The target is a phage N-6-adenine-methyltransferase: MNTRFEKSVRSSDEWYTPKEVLKALGRFDLDPCAPIRPLWPTAEVMYDRNMDGLSLKWEGRVWLNPPYSRPLIEQFVRKLAEHGNGIALLFNRCDSKMFQDVIFEKATGMKFLRHRIRFYRPDGTRGDSPGCGSILIAFGVENAEVLKNCSIEGKYVQLN

The starting binder is a nanobody (VHH), numbered sequentially along its chain: QVQLVESGGGLVQPGGSLRLSCAASGSDYIILQSGWYRQAPGKQRELVAHITSGGTIYYADSVKGRFTISRDNAKNTVYLQMNSLKPEDTAVYYCNEYVRRKGSGWYDVSGWQESWGQGTQVTVSS

Predicted starting complex, target first:
């Protein structure tokens, strides 16, 4: 076992979307922002940060939990909007240019989650509640329908 | 359990070529992603090339244009064709695959597995 590789991959700041959230939304074909060593599959095809998911071809139904660094977060969201088929998970911070110029213009619908998501730590233990809530954002009519009908509690808002 | 066996390594002169193979064997699994990593002495293991089940390919900048990854689904085998080899390509090459057990649910962690081969040495020297 290569402990240097494992230590560098297990950087302590990564937080993982609960598999229950993914299960409630259904099967995804691509995660272009997957963790380097995922605790569970987020999608059938997973691009991690070593692969530069922005430069690669996106196909199928996309799950997007983008990095919260500029300009990357906006670039990933713009590519998802251009792709037109997927669901993004973002924090409830709608004052950004990304929300005003991309999400409100291009998303089919969104769901403001009732409860804050408790993300998982790299060791598989569940973390504390974050300081803000989350929004699921759908691109494409089928993904919007999933947000309306899924078991995740929240308020759905139709956009485009 | 999935077992990965690399072959095709060896000693080659600069400018030469080698073809690495990674054969997957074991219980009923679906291979989601296949890739090649390499580790030179005293360095961290680094991603060389990656191919998804859908055929999307990534190459590290240091090998782009010289290496080609491909997959034979009938043989459950992933290849790395290495051309125009340089001394800096000297390393142990490891194949890596993410697999899911057939019949498991998509988010069933017990069916998910990351597997590594034991490695094959590639040495490029004059």
């Amino acid at each position: 076992m290569n402990t240097r590789f494992e230590k560098s991959v297990r950087s302590s700041d990564e937080w993982y979307t609960p598999k229950e959230v993914l299960k409630a939304l259904g099967r995804f074909d691509l995660d272009p922002c997957a963790p380097i060593r995922p605790l569970w599959p987020t999608a059938e095809v997973m691009y991690d940060r070593n692969m530069d998911g922005l430069s690669l071809k996106w196909e199928g139904r996309v799950w997007l939990n983008p990095p919260y660094s500029r300009p990357l977060i906006e670039q990933f969201v713009r590519k998802l909007a251009e792709h037109g088929n997927g669901i993004a998970l973002l924090f409830n911070r709608c004052d950004s240019k990304m929300f005003q110029d991309v999400i409100f213009e291009k998303a089919t619908g969104m769901k403001f989650l009732r409860h804050r998501i408790r993300f998982y730590r790299p060791d598989g233990t569940r973390g504390d509640s974050p300081g803000c809530g989350s929004i699921l954002i759908a691109f494409g009519v089928e993904n919007a329908e999933v947000l309306k009908n899924c078991s995740i509690e929240g308020k759905y808002v139709q956009l485009n | 359990q999935v077992q990965l066996v690399e072959s095709g390594g060896g000693l080659v002169q600069p400018g030469g070529s080698l073809r690495l193979s990674c054969a997957a064997s074991g219980s009923d699994y679906i291979i989601l992603q296949s890739g090649w990593y390499r580790q030179a002495p005293g360095k961290q293991r680094e991603l060389v090339a990656h191919i998804t089940s859908g055929g999307t390919i990534y190459y590290a900048d240091s090998v782009k244009g010289r290496f080609t990854i491909s997959r034979d689904n009938a043989k459950n085998t992933v290849y790395l064709q290495m051309n125009s080899l340089k001394p800096e390509d000297t390393a142990v090459y490891y194949c890596n695959e993410y697999v899911r057990r057939k019949g498991s649910g998509w988010y069933d962690v017990s069916g998910w597995q990351e597997s590594w081969g034991q490695g094959t040495q590639v040495t490029v020297s004059s």

All structures and outcomes described here are computational predictions, and none comes from an experiment.

## Step 1: W106Q

W106Q puts a smaller, polar amide in place of a CDR3 tryptophan that lies against target R27 and E44. The variant is predicted to bind worse than the starting design, which remains the reference, meaning the best design so far. No reliable binding pose emerges. The broad indole ring probably covers these long target side chains in a way glutamine cannot.

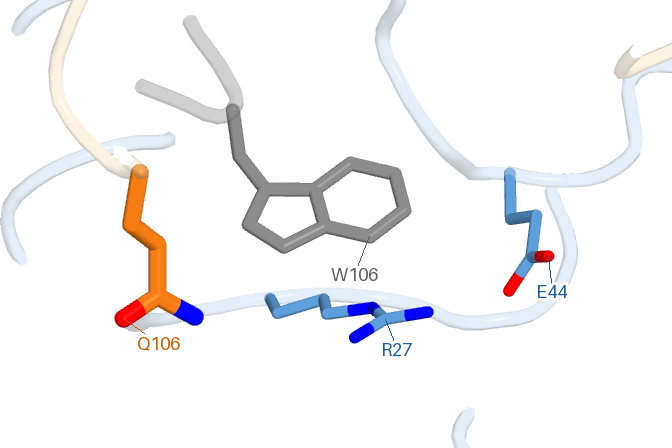
W106Q overlaid on the earlier pose near target R27 and E44, with the old side chain gray, the new one orange and target residues blue. These views use one predicted model apiece and draw its polar contacts as dashes; only those that persist from model to model count as bonds in the text.

## Step 2: Y107T+W112I

Y107T+W112I removes two aromatic rings from CDR3. Binder Y107 contacts target L22, K23, P41 and T42 and hydrogen-bonds to the backbone of G26 and T42, while binder W112 rests on target P38, W40 and P41. The predicted loss is large, and the reference stands. The variant cannot be placed with confidence. Shorter, branched side chains plausibly leave these surfaces uncovered, although their separate effects are unresolved here.

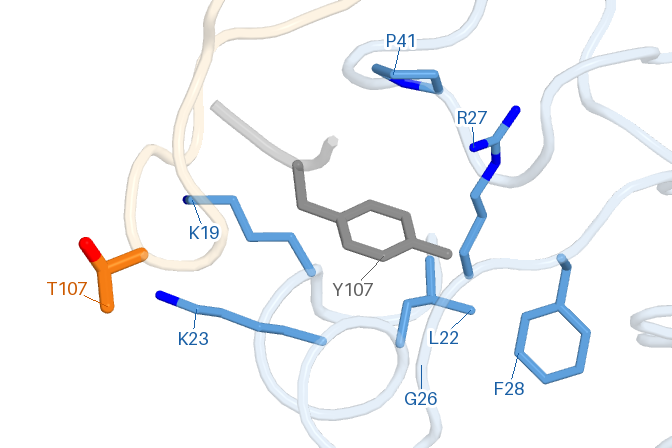
Y107T overlaid on the earlier pose, with target L22, K23, G26 and P41.

## Step 3: S53M+Y107F

S53M+Y107F enlarges a CDR2 serine that grazes target E44 and V45, and removes the hydroxyl from binder Y107, a hydrogen-bond partner of the target backbone at G26 and T42. The pair comes out behind in the prediction and is dropped. With no dependable pose, either the missing hydroxyl or the added bulk of methionine could be responsible.

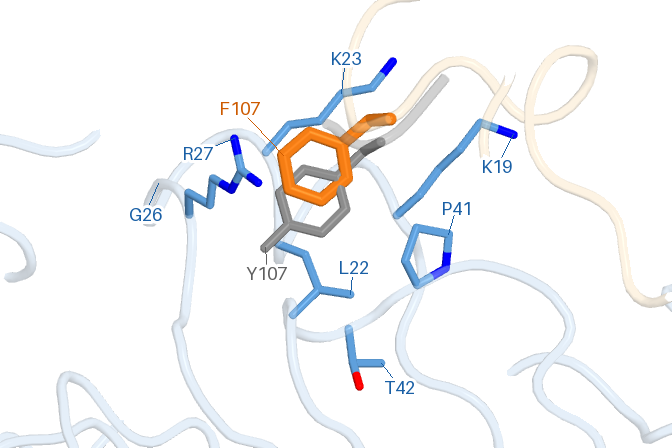
Y107F beside target L22, K23, G26, P41 and T42.

## Step 4: T52S+G54L

Both replacements in T52S+G54L fall in CDR2, where T52 only brushes target V45 and G54 makes no persistent contact. The variant is superior by the score and becomes the reference. Binder S52 and L54 both sit against target V45. In addition, framework L47 reaches target N50, and binder T56 hydrogen-bonds to target Y47. Leucine offers a natural hydrophobic partner for valine, and the smaller serine may let the loop settle closer, but neither can be credited alone.

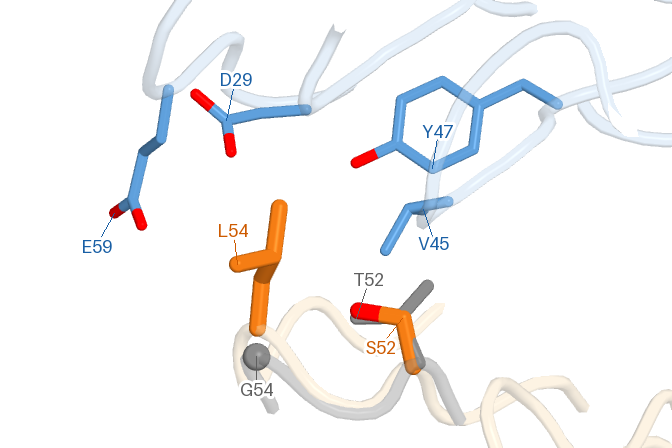
T52S+G54L with target D29, V45, Y47 and E59.

## Step 5: L32W

L32W introduces a large ring at a CDR1 leucine in marginal contact with target E44. The result is a predicted loss, so leucine stays. The tryptophan meets target P41, E44 and M46 and hydrogen-bonds to the E44 backbone. However, binder T56 loses its hydrogen bond to target Y47 and its contact with target L56, and binder V109 leaves target K19. The ring appears to gain local contacts by disturbing the fit elsewhere.

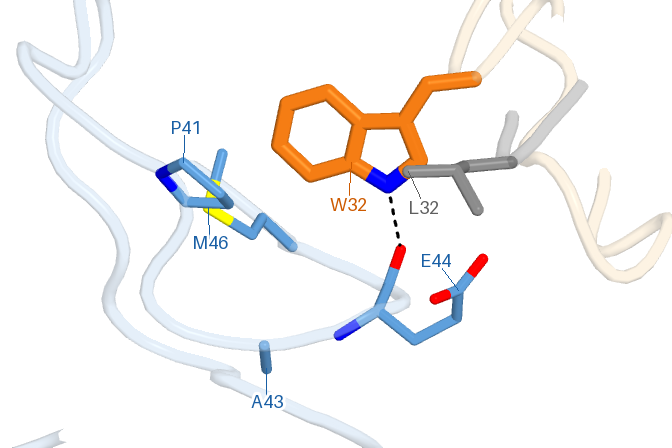
L32W with target P41, A43, E44 and M46.

## Step 6: W112I

W112I, now on its own, replaces the CDR3 tryptophan that covers target P38, P41 and M46 in the reference. It is predicted to be severely damaging and is not retained. No credible pose is found. Because isoleucine is also hydrophobic, the likely requirement is the size and flat face of tryptophan, which suit proline rings.

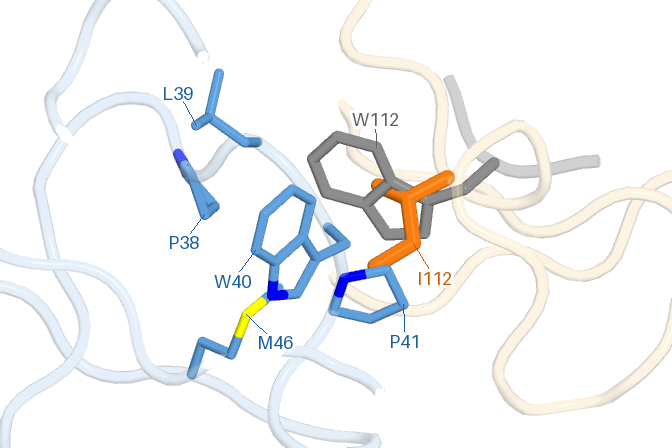
W112I overlaid on the earlier pose, with target P38, W40, P41 and M46.

## Step 7: S53A+W106R

S53A+W106R changes the CDR2 serine, which now hydrogen-bonds to target E44, and the CDR3 tryptophan lying against target R27, A43 and E44. The variant falls far behind in the prediction, leaving the reference unchanged. Its placement is uncertain. Alanine has no hydroxyl to offer, and arginine may be repelled by target R27, so both replacements could contribute.

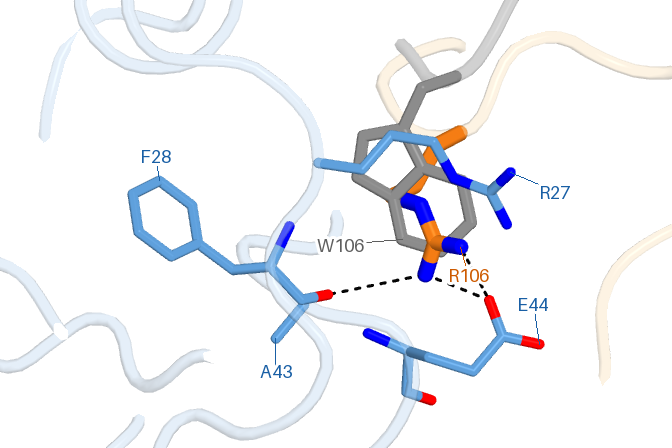
W106R near target R27, F28, A43 and E44.

## Step 8: S53E+W106S

S53E+W106S puts an acid at the binder position bonded to target E44, and a small polar residue at the one covering target R27, A43 and E44. This pair is far inferior by the score and is discarded. Again, no trustworthy pose results. Repulsion between the two glutamates and loss of the indole surface are both plausible causes.

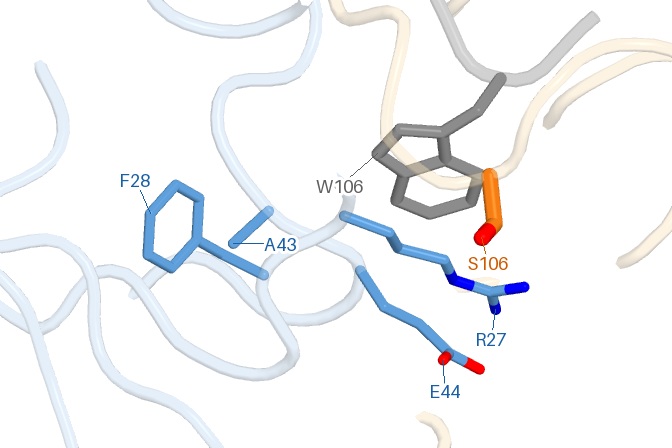
W106S overlaid on the earlier pose, with target R27, F28, A43 and E44.

## Step 9: G105F

G105F adds an aromatic side chain to a CDR3 glycine with no stable target contact. The replacement is predicted to be advantageous and is carried forward. The phenylalanine makes no stable contact either, but its neighbors rearrange. Binder R100 forms a salt bridge with target E44, and binder W106 shifts from E44 to target L22 and G26. Binder Y107 gives up its contact with L22 and its hydrogen bond to the G26 backbone. The benefit therefore seems indirect, perhaps because replacing a flexible glycine favors a different loop shape.

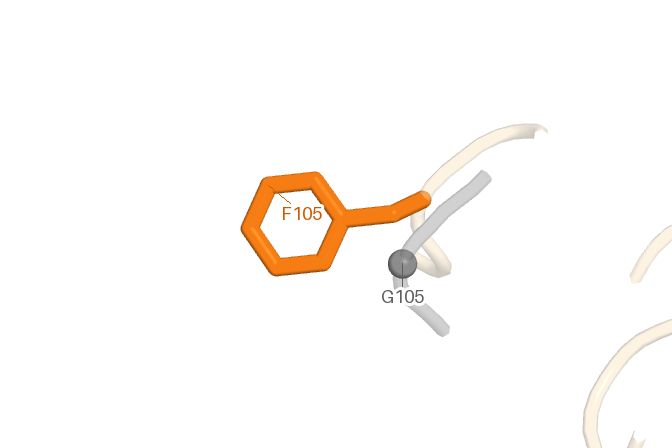
G105F, with no target residue close enough to be drawn.

## Step 10: Y107L

Y107L substitutes an aliphatic side chain for the CDR3 tyrosine, whose remaining partner is target K23. The change is predicted to be tolerated, with no clear gain, and the reference keeps tyrosine. Leucine contacts target L22 and K23, and binder F105 also reaches K23. With the tyrosine's backbone hydrogen bonds already absent in this loop arrangement, nonpolar contact seems sufficient.

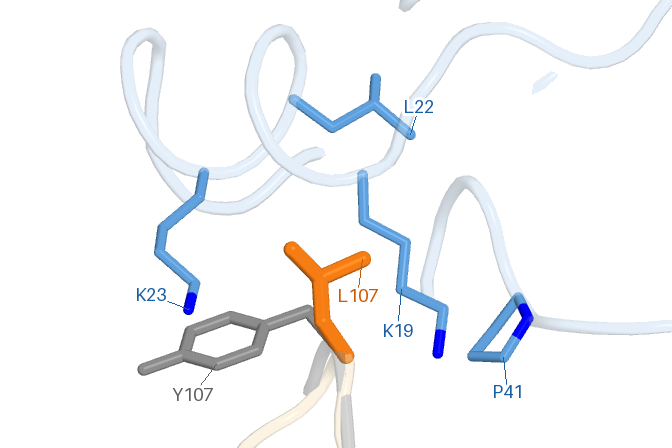
Y107L with target K19, L22, K23 and P41.

## Step 11: Y98R

Y98R places a long, positively charged side chain at a CDR3 position where tyrosine only skims target I36 and P38. The variant is predicted to bind better and becomes the reference. Arginine hydrogen-bonds to the backbone of target M46. Binder Q33 gains contact with target V45 and M46, and binder H50 with target Y47. A flexible hydrogen-bond donor probably reaches this backbone more easily than tyrosine does, and may draw the neighboring residues in.

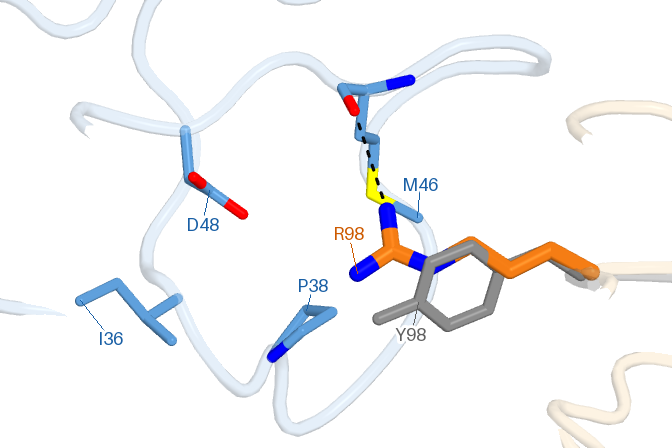
Y98R with target I36, P38, M46 and D48.

## Step 12: S52T+W112S

S52T+W112S restores the CDR2 threonine next to target V45 and shortens the CDR3 residue that spans target P38, P41 and M46. A large predicted loss follows, and neither replacement is kept. Threonine still contacts V45, whereas the new serine retains only a glancing contact with P41. Binder H50 and L54 lose target Y47 and L30, respectively, and the hydrogen bond from binder R98 moves along the target backbone from M46 to E44. Given step 6, removal of the tryptophan is the likelier cause, although this pair does not isolate it.

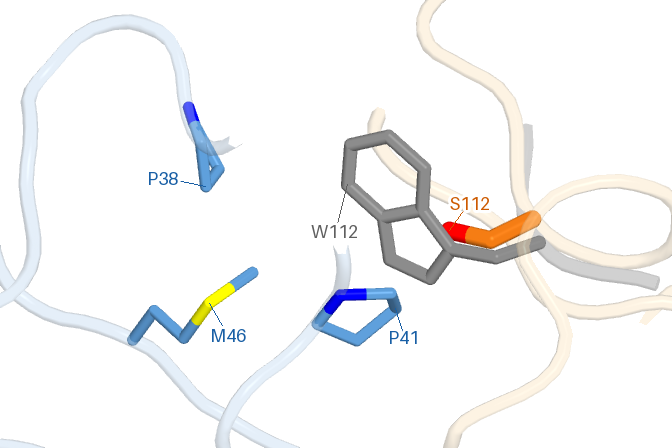
W112S with target P38, P41 and M46.

## Step 13: Y107L

Y107L recurs, this time in the reference containing R98, where the tyrosine still leans on target K23. The two designs are about level by the score, so the reference stands. As before, leucine touches target L22 and K23, and binder F105 picks up K23. The repeat supports the inference that the rearranged loop does not depend on this aromatic ring.

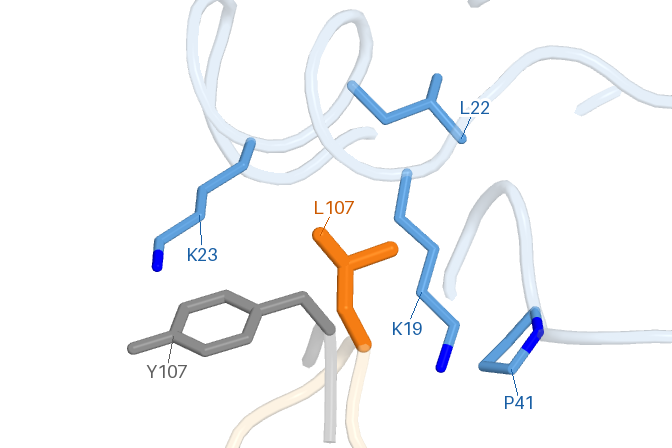
Y107L near target K19, L22, K23 and P41.

## Step 14: S52N+Y58N

S52N+Y58N introduces two amides into CDR2. Binder S52 adjoins target V45, while binder Y58 lies on target M51 and L56 and hydrogen-bonds to the N50 backbone. The variant is inferior by the score and is set aside. Binder N52 keeps V45 and hydrogen-bonds to target Y47, while binder T56 loses its own bond to Y47. Binder N58 keeps L56 and bonds to the backbone of target K57, but no longer engages N50 or M51. The new hydrogen bonds seem merely to replace old ones, while aromatic coverage is lost.

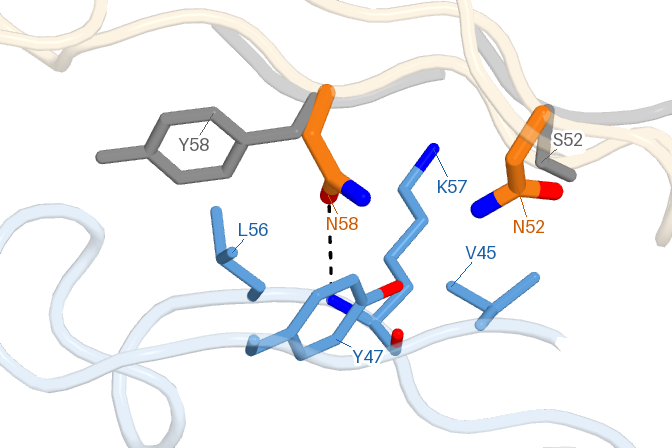
S52N+Y58N with target V45, Y47, L56 and K57, the old binder overlaid on the new pose.

## Step 15: S52I+V109I

S52I+V109I enlarges the CDR2 serine beside target V45 and the CDR3 valine against target W40. The pair is predicted to bind much worse, and the reference is unchanged. Both isoleucines keep those partners, binder I109 adds target P41, and binder T56 gains a hydrogen bond to target E59. Binder Q33, however, loses target V45 and M46, including a hydrogen bond to the M46 backbone. Extra bulk at either position may push CDR1 away from this segment.

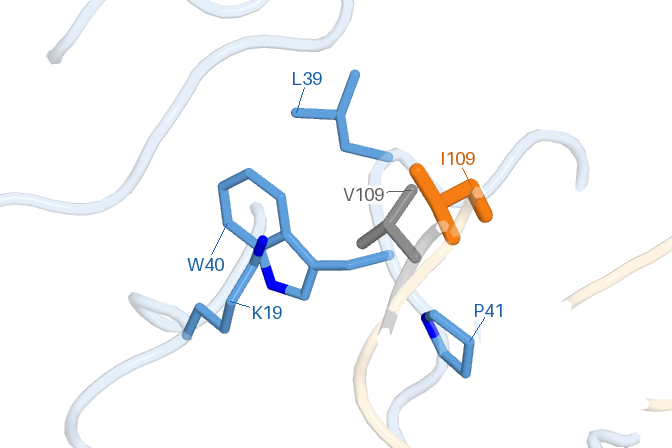
V109I with target K19, L39, W40 and P41.

## Step 16: E114L

E114L removes a charge from CDR3. This glutamate forms a salt bridge with target R37 in the starting design, but has no lasting contact in the reference. The prediction is essentially unchanged, and glutamate stays. Leucine also finds no partner. Binder R98 switches its hydrogen bond from the backbone of target M46 to that of E44, and binder L47 loses target M51. Position 114 apparently contributes little in this pose.

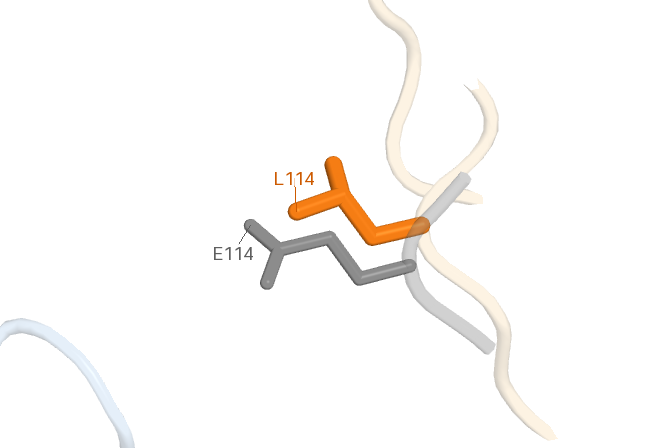
E114L, with no target residue near enough to be shown.

## Step 17: T56K+R98K

T56K+R98K puts lysine at two hydrogen-bonding positions. In CDR2, T56 bonds to target Y47 and nestles against Y47 and L56, while in CDR3, R98 bonds to the backbone of target M46. The variant comes out far behind in the prediction and is not adopted. No well-defined pose is obtained. Lysine may be too long for the threonine site, or may fail to reproduce arginine's bonding geometry despite sharing its charge.

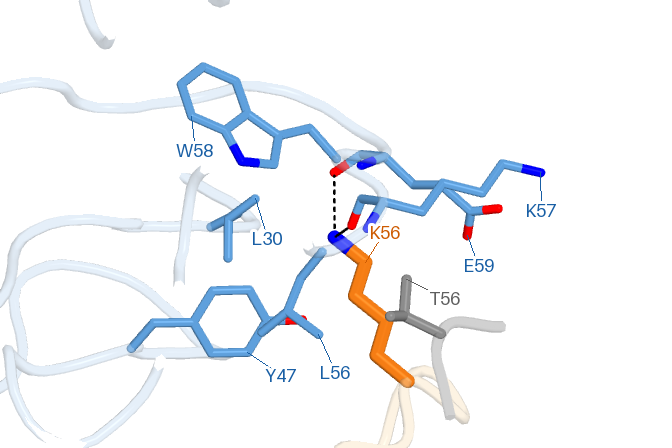
T56K with target L30, Y47, L56, K57 and E59.

## Final design and target preferences

The best design is the reference from step 11, carrying T52S+G54L+Y98R+G105F. It is predicted to bind far better than the starting design, with moderate confidence in the modelled interface.

Its sequence is: QVQLVESGGGLVQPGGSLRLSCAASGSDYIILQSGWYRQAPGKQRELVAHISSLGTIYYADSVKGRFTISRDNAKNTVYLQMNSLKPEDTAVYYCNERVRRKGSFWYDVSGWQESWGQGTQVTVSS

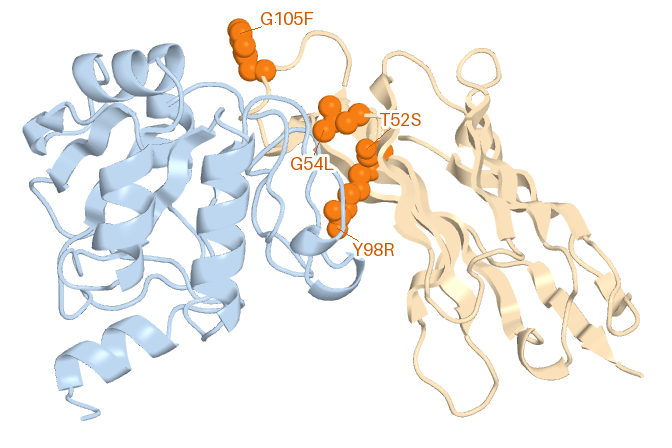
The final complex, with the target pale blue, the binder pale orange and side chains that differ from the start shown as orange spheres.

The predictions most clearly favor large aromatic side chains at two CDR3 positions: W112 over target P38, P41 and M46, and W106 against target L22, K23, G26 and R27. Every variant lacking either tryptophan falls behind, including a single replacement at each. Phenylalanine is preferred to glycine at binder position 105, probably for its effect on loop shape, and once it is present, position 107 accepts leucine as well as tyrosine.

Along target E44 to Y47, the predictions favor well-placed polar groups supported by hydrophobic contact. Binder R100 pairs with target E44, binder Q33 and R98 bond to the target M46 backbone, and binder T56 bonds to target Y47. The favored CDR2 also has a small S52 and a hydrophobic L54 on target V45, and an aromatic Y58 on target M51 and L56, although the evidence for CDR2 comes only from paired replacements.

Besides shrinking either tryptophan, the predictions disfavor a bulky ring at binder position 32 and the tested combinations that enlarge S52, replace S53 or put lysine at positions 56 and 98. Added contacts are not enough in themselves, since several variants gain new ones while losing established ones and are predicted to bind worse.